# Antibody mutations against a MerR-like DNA binding protein

The target is a MerR-like DNA binding protein from Bacteroidota.

Target sequence: MTTFNKLYYSISEVANHFDEEVSAIRYWEKRFSILKPKKNKRGVRLFTAKDMENIEIIHYLIRVKKLTVEGAIKELELHGEKTEHKIEVLRKLKDIHSLLEKIKNKL

Starting antibody Fv, numbered sequentially along each chain: VH: QVQLVQSGAEVKKPGASVKVSCKASGYTFTNYLIHWVRQAPGQGLEWMGTISPYYGITNYAQKFQGRVSMTRDTSTSTVYMELSSLRYEDTAVYYCARGEEDYDSTSSGDPHFHLAYWGQGTLVTVSS VL: QSVLTQPASVSGSPGQSITISCTGTSSNDLDAYSVSWYQQHPGKAPKLMIYEDSKRPSGVSSRFSGSKSGNTASLTISGLQAEDEADYYCFSLGGDLRFVFGGGTKLTVL

This is the structural model for those sequences.
Amino acid sequence: MTTFNKLYYSISEVANHFDEEVSAIRYWEKRFSILKPKKNKRGVRLFTAKDMENIEIIHYLIRVKKLTVEGAIKELELHGEKTEHKIEVLRKLKDIHSLLEKIKNKL
Amino acid sequence: QVQLVQSGAEVKKPGASVKVSCKASGYTFTNYLIHWVRQAPGQGLEWMGTISPYYGITNYAQKFQGRVSMTRDTSTSTVYMELSSLRYEDTAVYYCARGEEDYDSTSSGDPHFHLAYWGQGTLVTVSS
Amino acid sequence: QSVLTQPASVSGSPGQSITISCTGTSSNDLDAYSVSWYQQHPGKAPKLMIYEDSKRPSGVSSRFSGSKSGNTASLTISGLQAEDEADYYCFSLGGDLRFVFGGGTKLTVL
């Protein structure tokens, strides 16, 4: 898996990656139980690759499926495994597309 | 019992590459980061890089960017460190060590960066 | 290059206490991340002595203690014994999210 290629991400890097405001990431942290990033002693968040995968799931439910936060929480409770699998497939297709673009650019 | 067993000593010529293995046992291999640390004769400990065995994601010390490659084989619970374009100053003992942070954990809290478990070390000698 | 500064050497007599310092830079915030300490005897792998600034692993003598104040961590060894003669290293996460060891301190017991 190559989508998330760093061990740790800052909240600014997370927000930039998903084209979100930092405030949205903080709000999702408060609302979604699957998103509990580690914090250093000064309270600065350290997001792992697993955290990025969880944010990707939340982002999909909120921005692609257009669910409310309450609806997204319920969807994760009822169908979380299906949603996670769908995101994994989409991620793999995105990785294949990126590889093909690199090959095309070297021709 | 957590155990990290490394491959044997190597003698290499300048310009060659070396690949050191570190086989883990006694725990869930993919859950914990593995660090590589080296020590030249009479010198201190030098962190080279870290790998997540689950993701295969690496973070290298800037000094080794472009010369080091860390990989893993989850089927054998083994991590590898390859150092290329060897120089005389790369003569050192190379250690693998397990980080105590459960990297894949979703629990909040202060991360645990300490290294409680170390391999026995692998001497790599670079000589002509 | 290590951004964690330790004295090159310290010495003490049996029964005395000594302290080894580990100081970060203004850009390498030891206050932000936990510090751990390692003892190394010649020819052996390092051994974890202190983690999370001040905690001792099981099996480590209570003569070893750790503390941290601001950007400086300290390892204190009380009741020095000949076997404490070794090299000591601090370790933490740096501001660039790369790990770093201190330069090391050789402890001599006279």

All structures here are computed, so every effect on binding is a prediction rather than a measurement.

## Charged contacts and the CDR-H3 loop

Round 1 tests VL D53->N, removing a charge that pairs with target K41. The score does not separate it from the starting design, which remains the reference. N53 makes no stable contact, so this salt bridge appears dispensable.

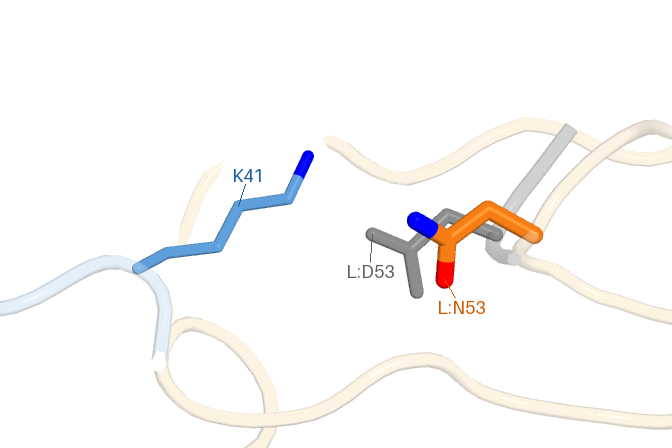
VL D53->N near target K41, with the old side chain gray, the new one orange and target residues blue. Each close-up shows one of several predicted models, with close polar atoms joined by dashes; only those that persist from model to model count as bonds in the text.

Round 2 combines VH D104->E + VH F113->Y. D104 grazes target K50, and F113 rests against target Y8. The result is level with the reference. E104 stays peripheral and Y113 leaves Y8, while VH Y55 gains a possibly compensating hydrogen bond to target E53.

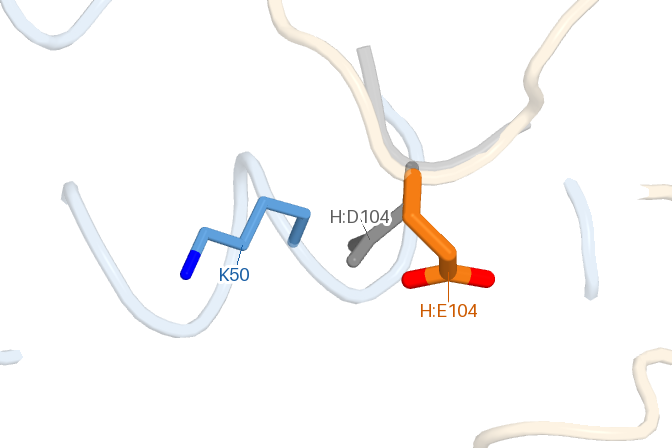
VH D104->E near target K50.

In round 3, VH E101->W + VH D110->E alters two acids, paired with target K38 and K41 respectively. This design is superior by the score and becomes the reference. E110 keeps the K41 salt bridge, whereas W101 finds no stable partner. New hydrogen bonds join VH S107 to K38 and VH Y55 to target E53. The loop may settle more favorably, but neither mutation can be credited alone.

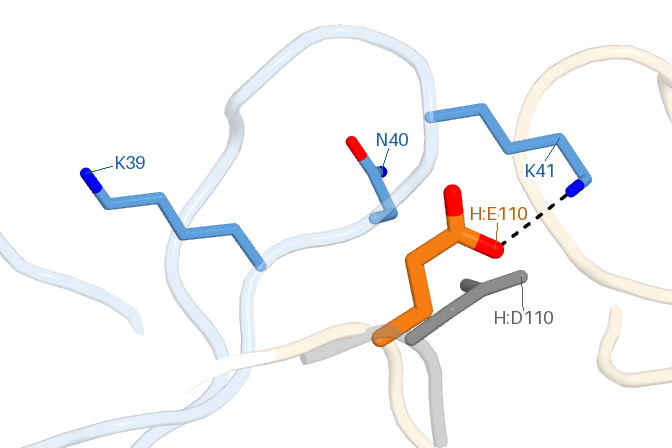
VH D110->E beside target K39, N40 and K41.

Round 4 applies VH I57->A + VL D53->S. I57 lies against target N5, K6 and L7, and D53 pairs with target K41. The score is essentially unchanged. A57 gives up L7, and both S53 and VH E110 lack the K41 salt bridge. A new backbone hydrogen bond from VH T58 to N5 may help offset these losses.

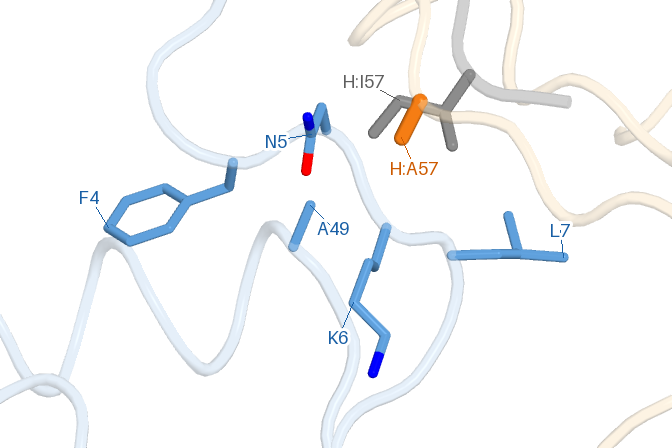
VH I57->A beside target F4, N5, K6, L7 and A49.

Round 5 pairs VH E110->D + VL Y33->F, at residues that bridge to target K41 and cover target N40 and L46, respectively. By the score, the pair is far inferior. No reliable binding pose emerges, so contacts cannot explain the drop. Because the starting design accommodates D110, suspicion falls on the lost tyrosine hydroxyl or a poor match between D110 and VH W101.

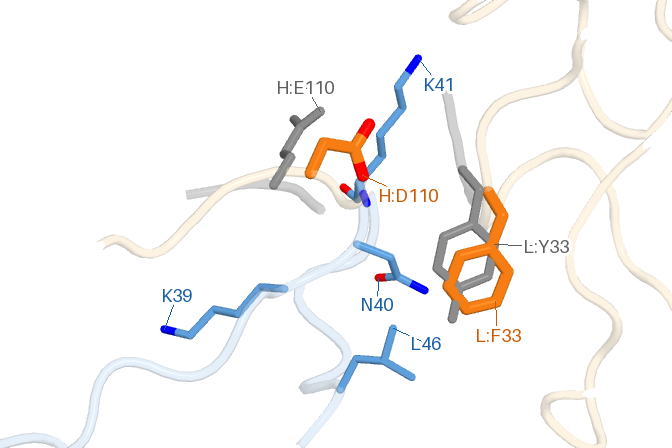
VH E110->D + VL Y33->F with target K39, N40, K41 and L46.

Round 6 makes VH G109->R, where the glycine forms a backbone hydrogen bond with target K39. The variant is inferior by the score. That bond disappears, as do those from VH S107 to target K38. A bulky cation probably suits neither the loop's shape nor this lysine-rich strand.

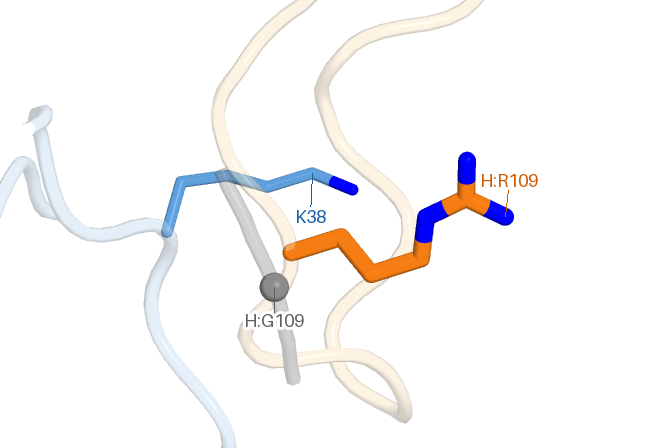
VH G109->R near target K38.

## Around target L7 and Y8

Round 7 introduces VH L33->Y + VL A32->Y. L33 only brushes target L7 and Y8, while A32 bonds backbone to backbone with target K41. The score rates the combination inferior. VH Y33 packs against L7 and Y8, and VL Y32 keeps its bond and meets target R42, but VL D29 loses its salt bridge to R42. Either ring may crowd its site.

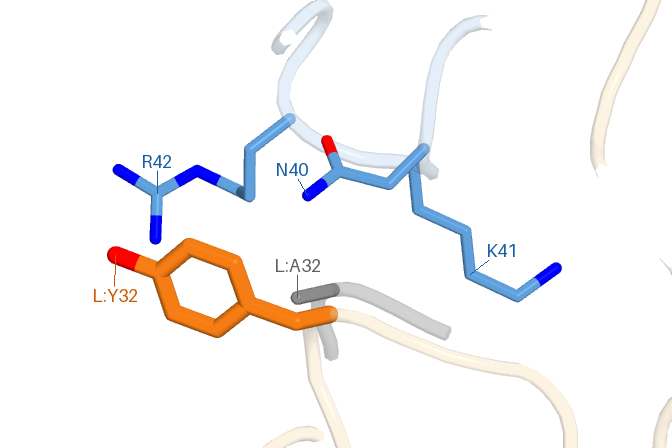
VL A32->Y beside target N40, K41 and R42.

Round 8 changes the same lightly contacting leucine alone, with VH L33->I. It proves inferior by the score. I33 reaches target L7, but VH T50 loses that contact and VH S107 loses a hydrogen bond to target K38. Together with round 7, this suggests that leucine's shape fits its neighbors and that closer contact here brings no benefit.

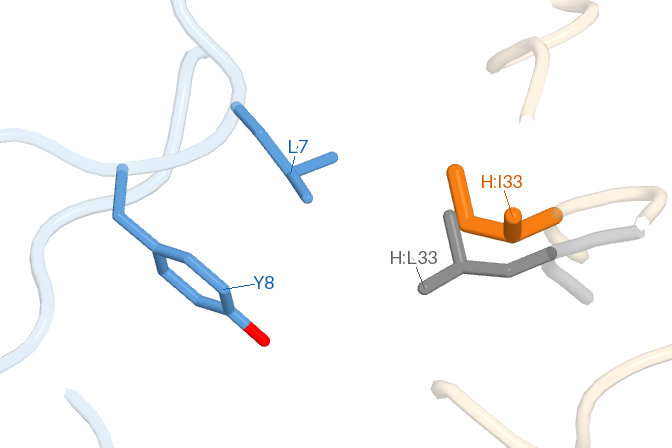
VH L33->I near target L7 and Y8.

In round 9, VL L97->Y replaces a leucine that sits against target L46. Superior by the score, the variant is carried forward as the reference. Y97 spans both target Y8 and L46, and VH S105 gains a backbone hydrogen bond to target K36, although VH P111 leaves L46. The larger ring likely covers this hydrophobic patch more fully.

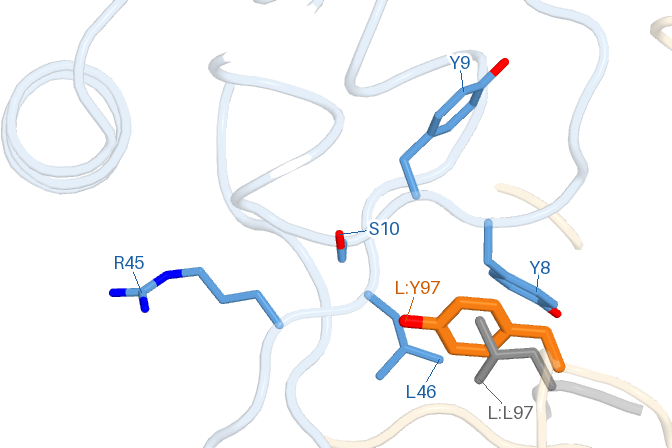
VL L97->Y among target Y8, Y9, S10, R45 and L46.

Round 10 tests VH I57->Y + VH P111->W. I57 contacts target N5, K6 and L7, and P111 contacts target K38. The design is markedly inferior by the score. Y57 leaves L7, reaches target F4 and A49 and bonds to the F4 backbone, while W111 adds target L46. However, VH Y55 loses its hydrogen bond to the target K50 backbone, and VH S105 loses those to target K36 and N54. Added bulk or the missing proline may distort the fit.

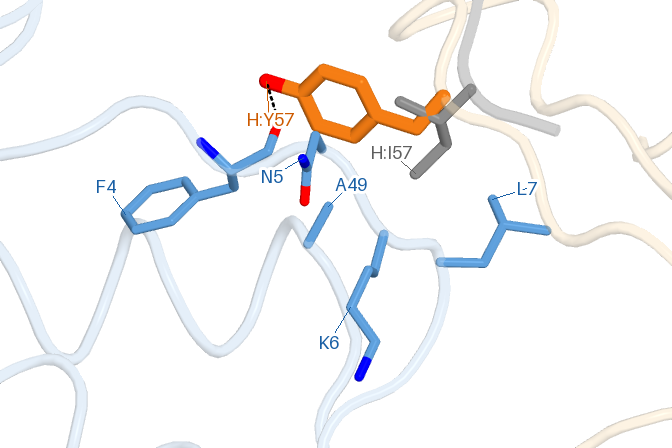
VH I57->Y beside target F4, N5, K6, L7 and A49.

## The CDR-H3 tip and the interface rim

Round 11 makes VH S108->Y, at a serine in marginal contact with target K36 and K38. It ties with the reference. Y108 lies against target K36 and E29 and hydrogen bonds to E29, and VH W101 reaches target Y8. The ring evidently has room, but these contacts yield no clear predicted gain.

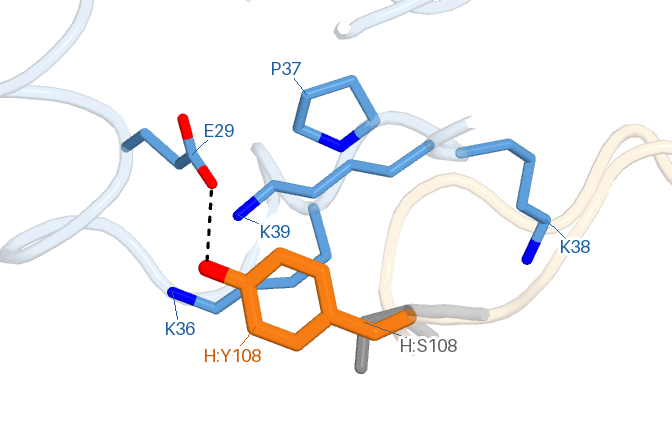
VH S108->Y with target E29, K36, P37, K38 and K39.

Round 12 combines VH Y55->F + VL A32->S. Y55 covers target A49, K50 and E53 and hydrogen bonds to the latter two, while A32 bonds to the target K41 backbone. The score holds steady. F55 retains the packing without the hydrogen bonds, and S32 retains the backbone bond. The Y55 hydroxyl therefore seems optional.

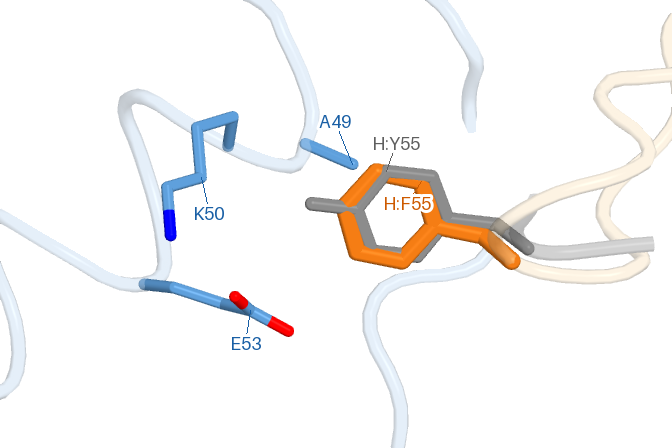
VH Y55->F against target A49, K50 and E53.

Round 13 applies VH I57->S + VH T106->Y. I57 contacts target N5, K6 and L7, and T106 skims target S33, I34 and K36. Neither a gain nor a loss results. Y106 settles against I34, and S57 releases L7 while VH T58 bonds to the N5 backbone. As in round 4, a small residue at VH 57 appears to trade packing for a backbone bond.

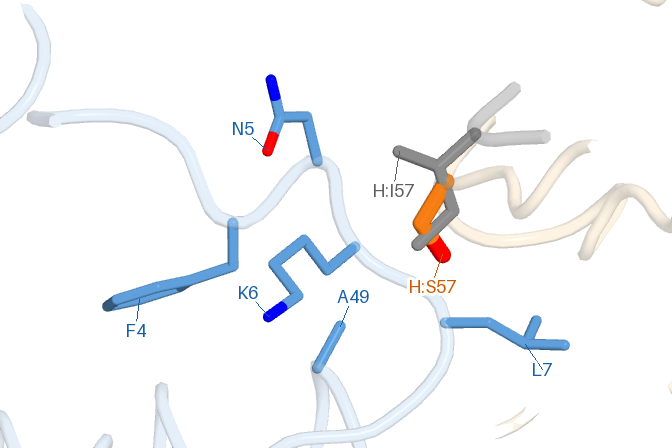
VH I57->S beside target F4, N5, K6, L7 and A49.

In round 14, VH D104->I + VH S108->Y replaces two residues that only graze target K36 and K38. The score finds this design superior, making it the reference. Y108 lies along K36 and forms a backbone hydrogen bond with K38. VH W101 now packs against target Y8 and K38, and VH Y103 bonds to the target L7 backbone, while VH S105 loses its bonds. Since Y108 alone is neutral, I104 appears to matter, perhaps jointly with it. I104 merely brushes target K50, so it may act through loop shape.

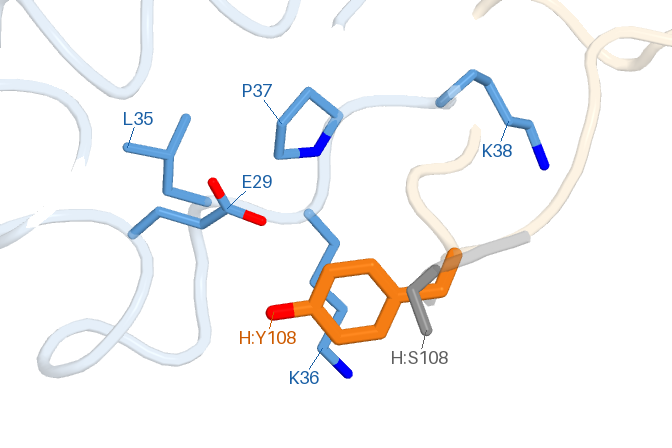
VH S108->Y with target E29, L35, K36, P37 and K38.

## The interface center and target K41 and R42

Round 15 tests VH G99->Q + VL D31->G. G99 has no stable target contact, whereas D31 pairs with target R42. The outcome matches the reference. Q99 just reaches target Y8, and G31 forfeits the salt bridge. Extra packing by VH L33, W101 and Y103 on target L7, L46 and Y8, respectively, may compensate.

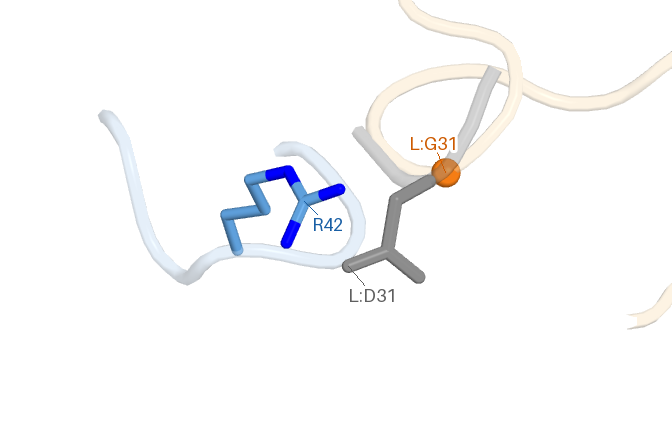
VL D31->G near target R42.

Round 16 pairs VH T106->Y + VH E110->M. T106 loosely borders target I34, K36, K50, D51 and N54, and E110 forms a salt bridge with target K41. This variant is far inferior by the score. Y106 contacts I34 and K50, while M110 lies against target N40 and K41 with no charge to offer. Y106 is tolerated in round 13, which points to M110. Yet round 4 loses the same salt bridge harmlessly, and Y106 may fit this reference differently, so the cause remains uncertain.

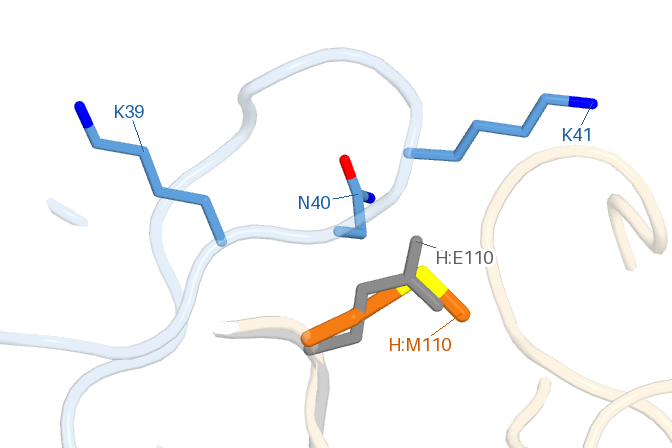
VH E110->M beside target K39, N40 and K41.

## What the target favors

The best design is that of round 14, carrying VH E101->W + VH D104->I + VH S108->Y + VH D110->E + VL L97->Y. It is far superior to the start by the score, and its interface is predicted with confidence.

Final sequence: VH: QVQLVQSGAEVKKPGASVKVSCKASGYTFTNYLIHWVRQAPGQGLEWMGTISPYYGITNYAQKFQGRVSMTRDTSTSTVYMELSSLRYEDTAVYYCARGEWDYISTSYGEPHFHLAYWGQGTLVTVSS VL: QSVLTQPASVSGSPGQSITISCTGTSSNDLDAYSVSWYQQHPGKAPKLMIYEDSKRPSGVSSRFSGSKSGNTASLTISGLQAEDEADYYCFSLGGDYRFVFGGGTKLTVL

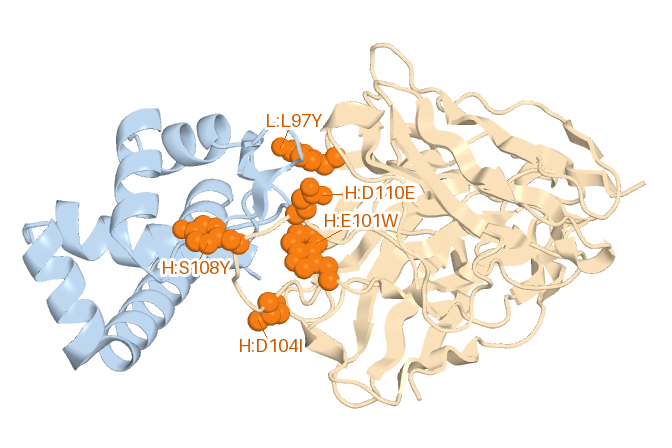
The whole final complex, with the target pale blue, the binder pale orange and side chains that differ from the start as orange spheres.

The predictions favor aromatic cover over target L7, Y8, L46 and T48, supplied by VH W101, VH Y103 and VL Y97. Of these, only Y97 has an individually isolated benefit. Along target K36 to K39, they favor backbone hydrogen bonds from VH S107, Y108 and G109, with hydrophobic VH I104 nearby and glycine retained at VH 109.

Target K41 and R42 face acidic side chains. VH E110 seems worth keeping, as does VL Y33 against target N40, although both are changed only alongside other mutations. The charges of VL D53 and D31 and the hydroxyl of VH Y55 appear expendable, and VH 57 accepts small residues.

The models argue against arginine at VH 109, replacing VH L33, and paired large rings at VH 57 and 111 or at VH 33 and VL 32. Added contact appears to help only where the surrounding loops can accommodate it.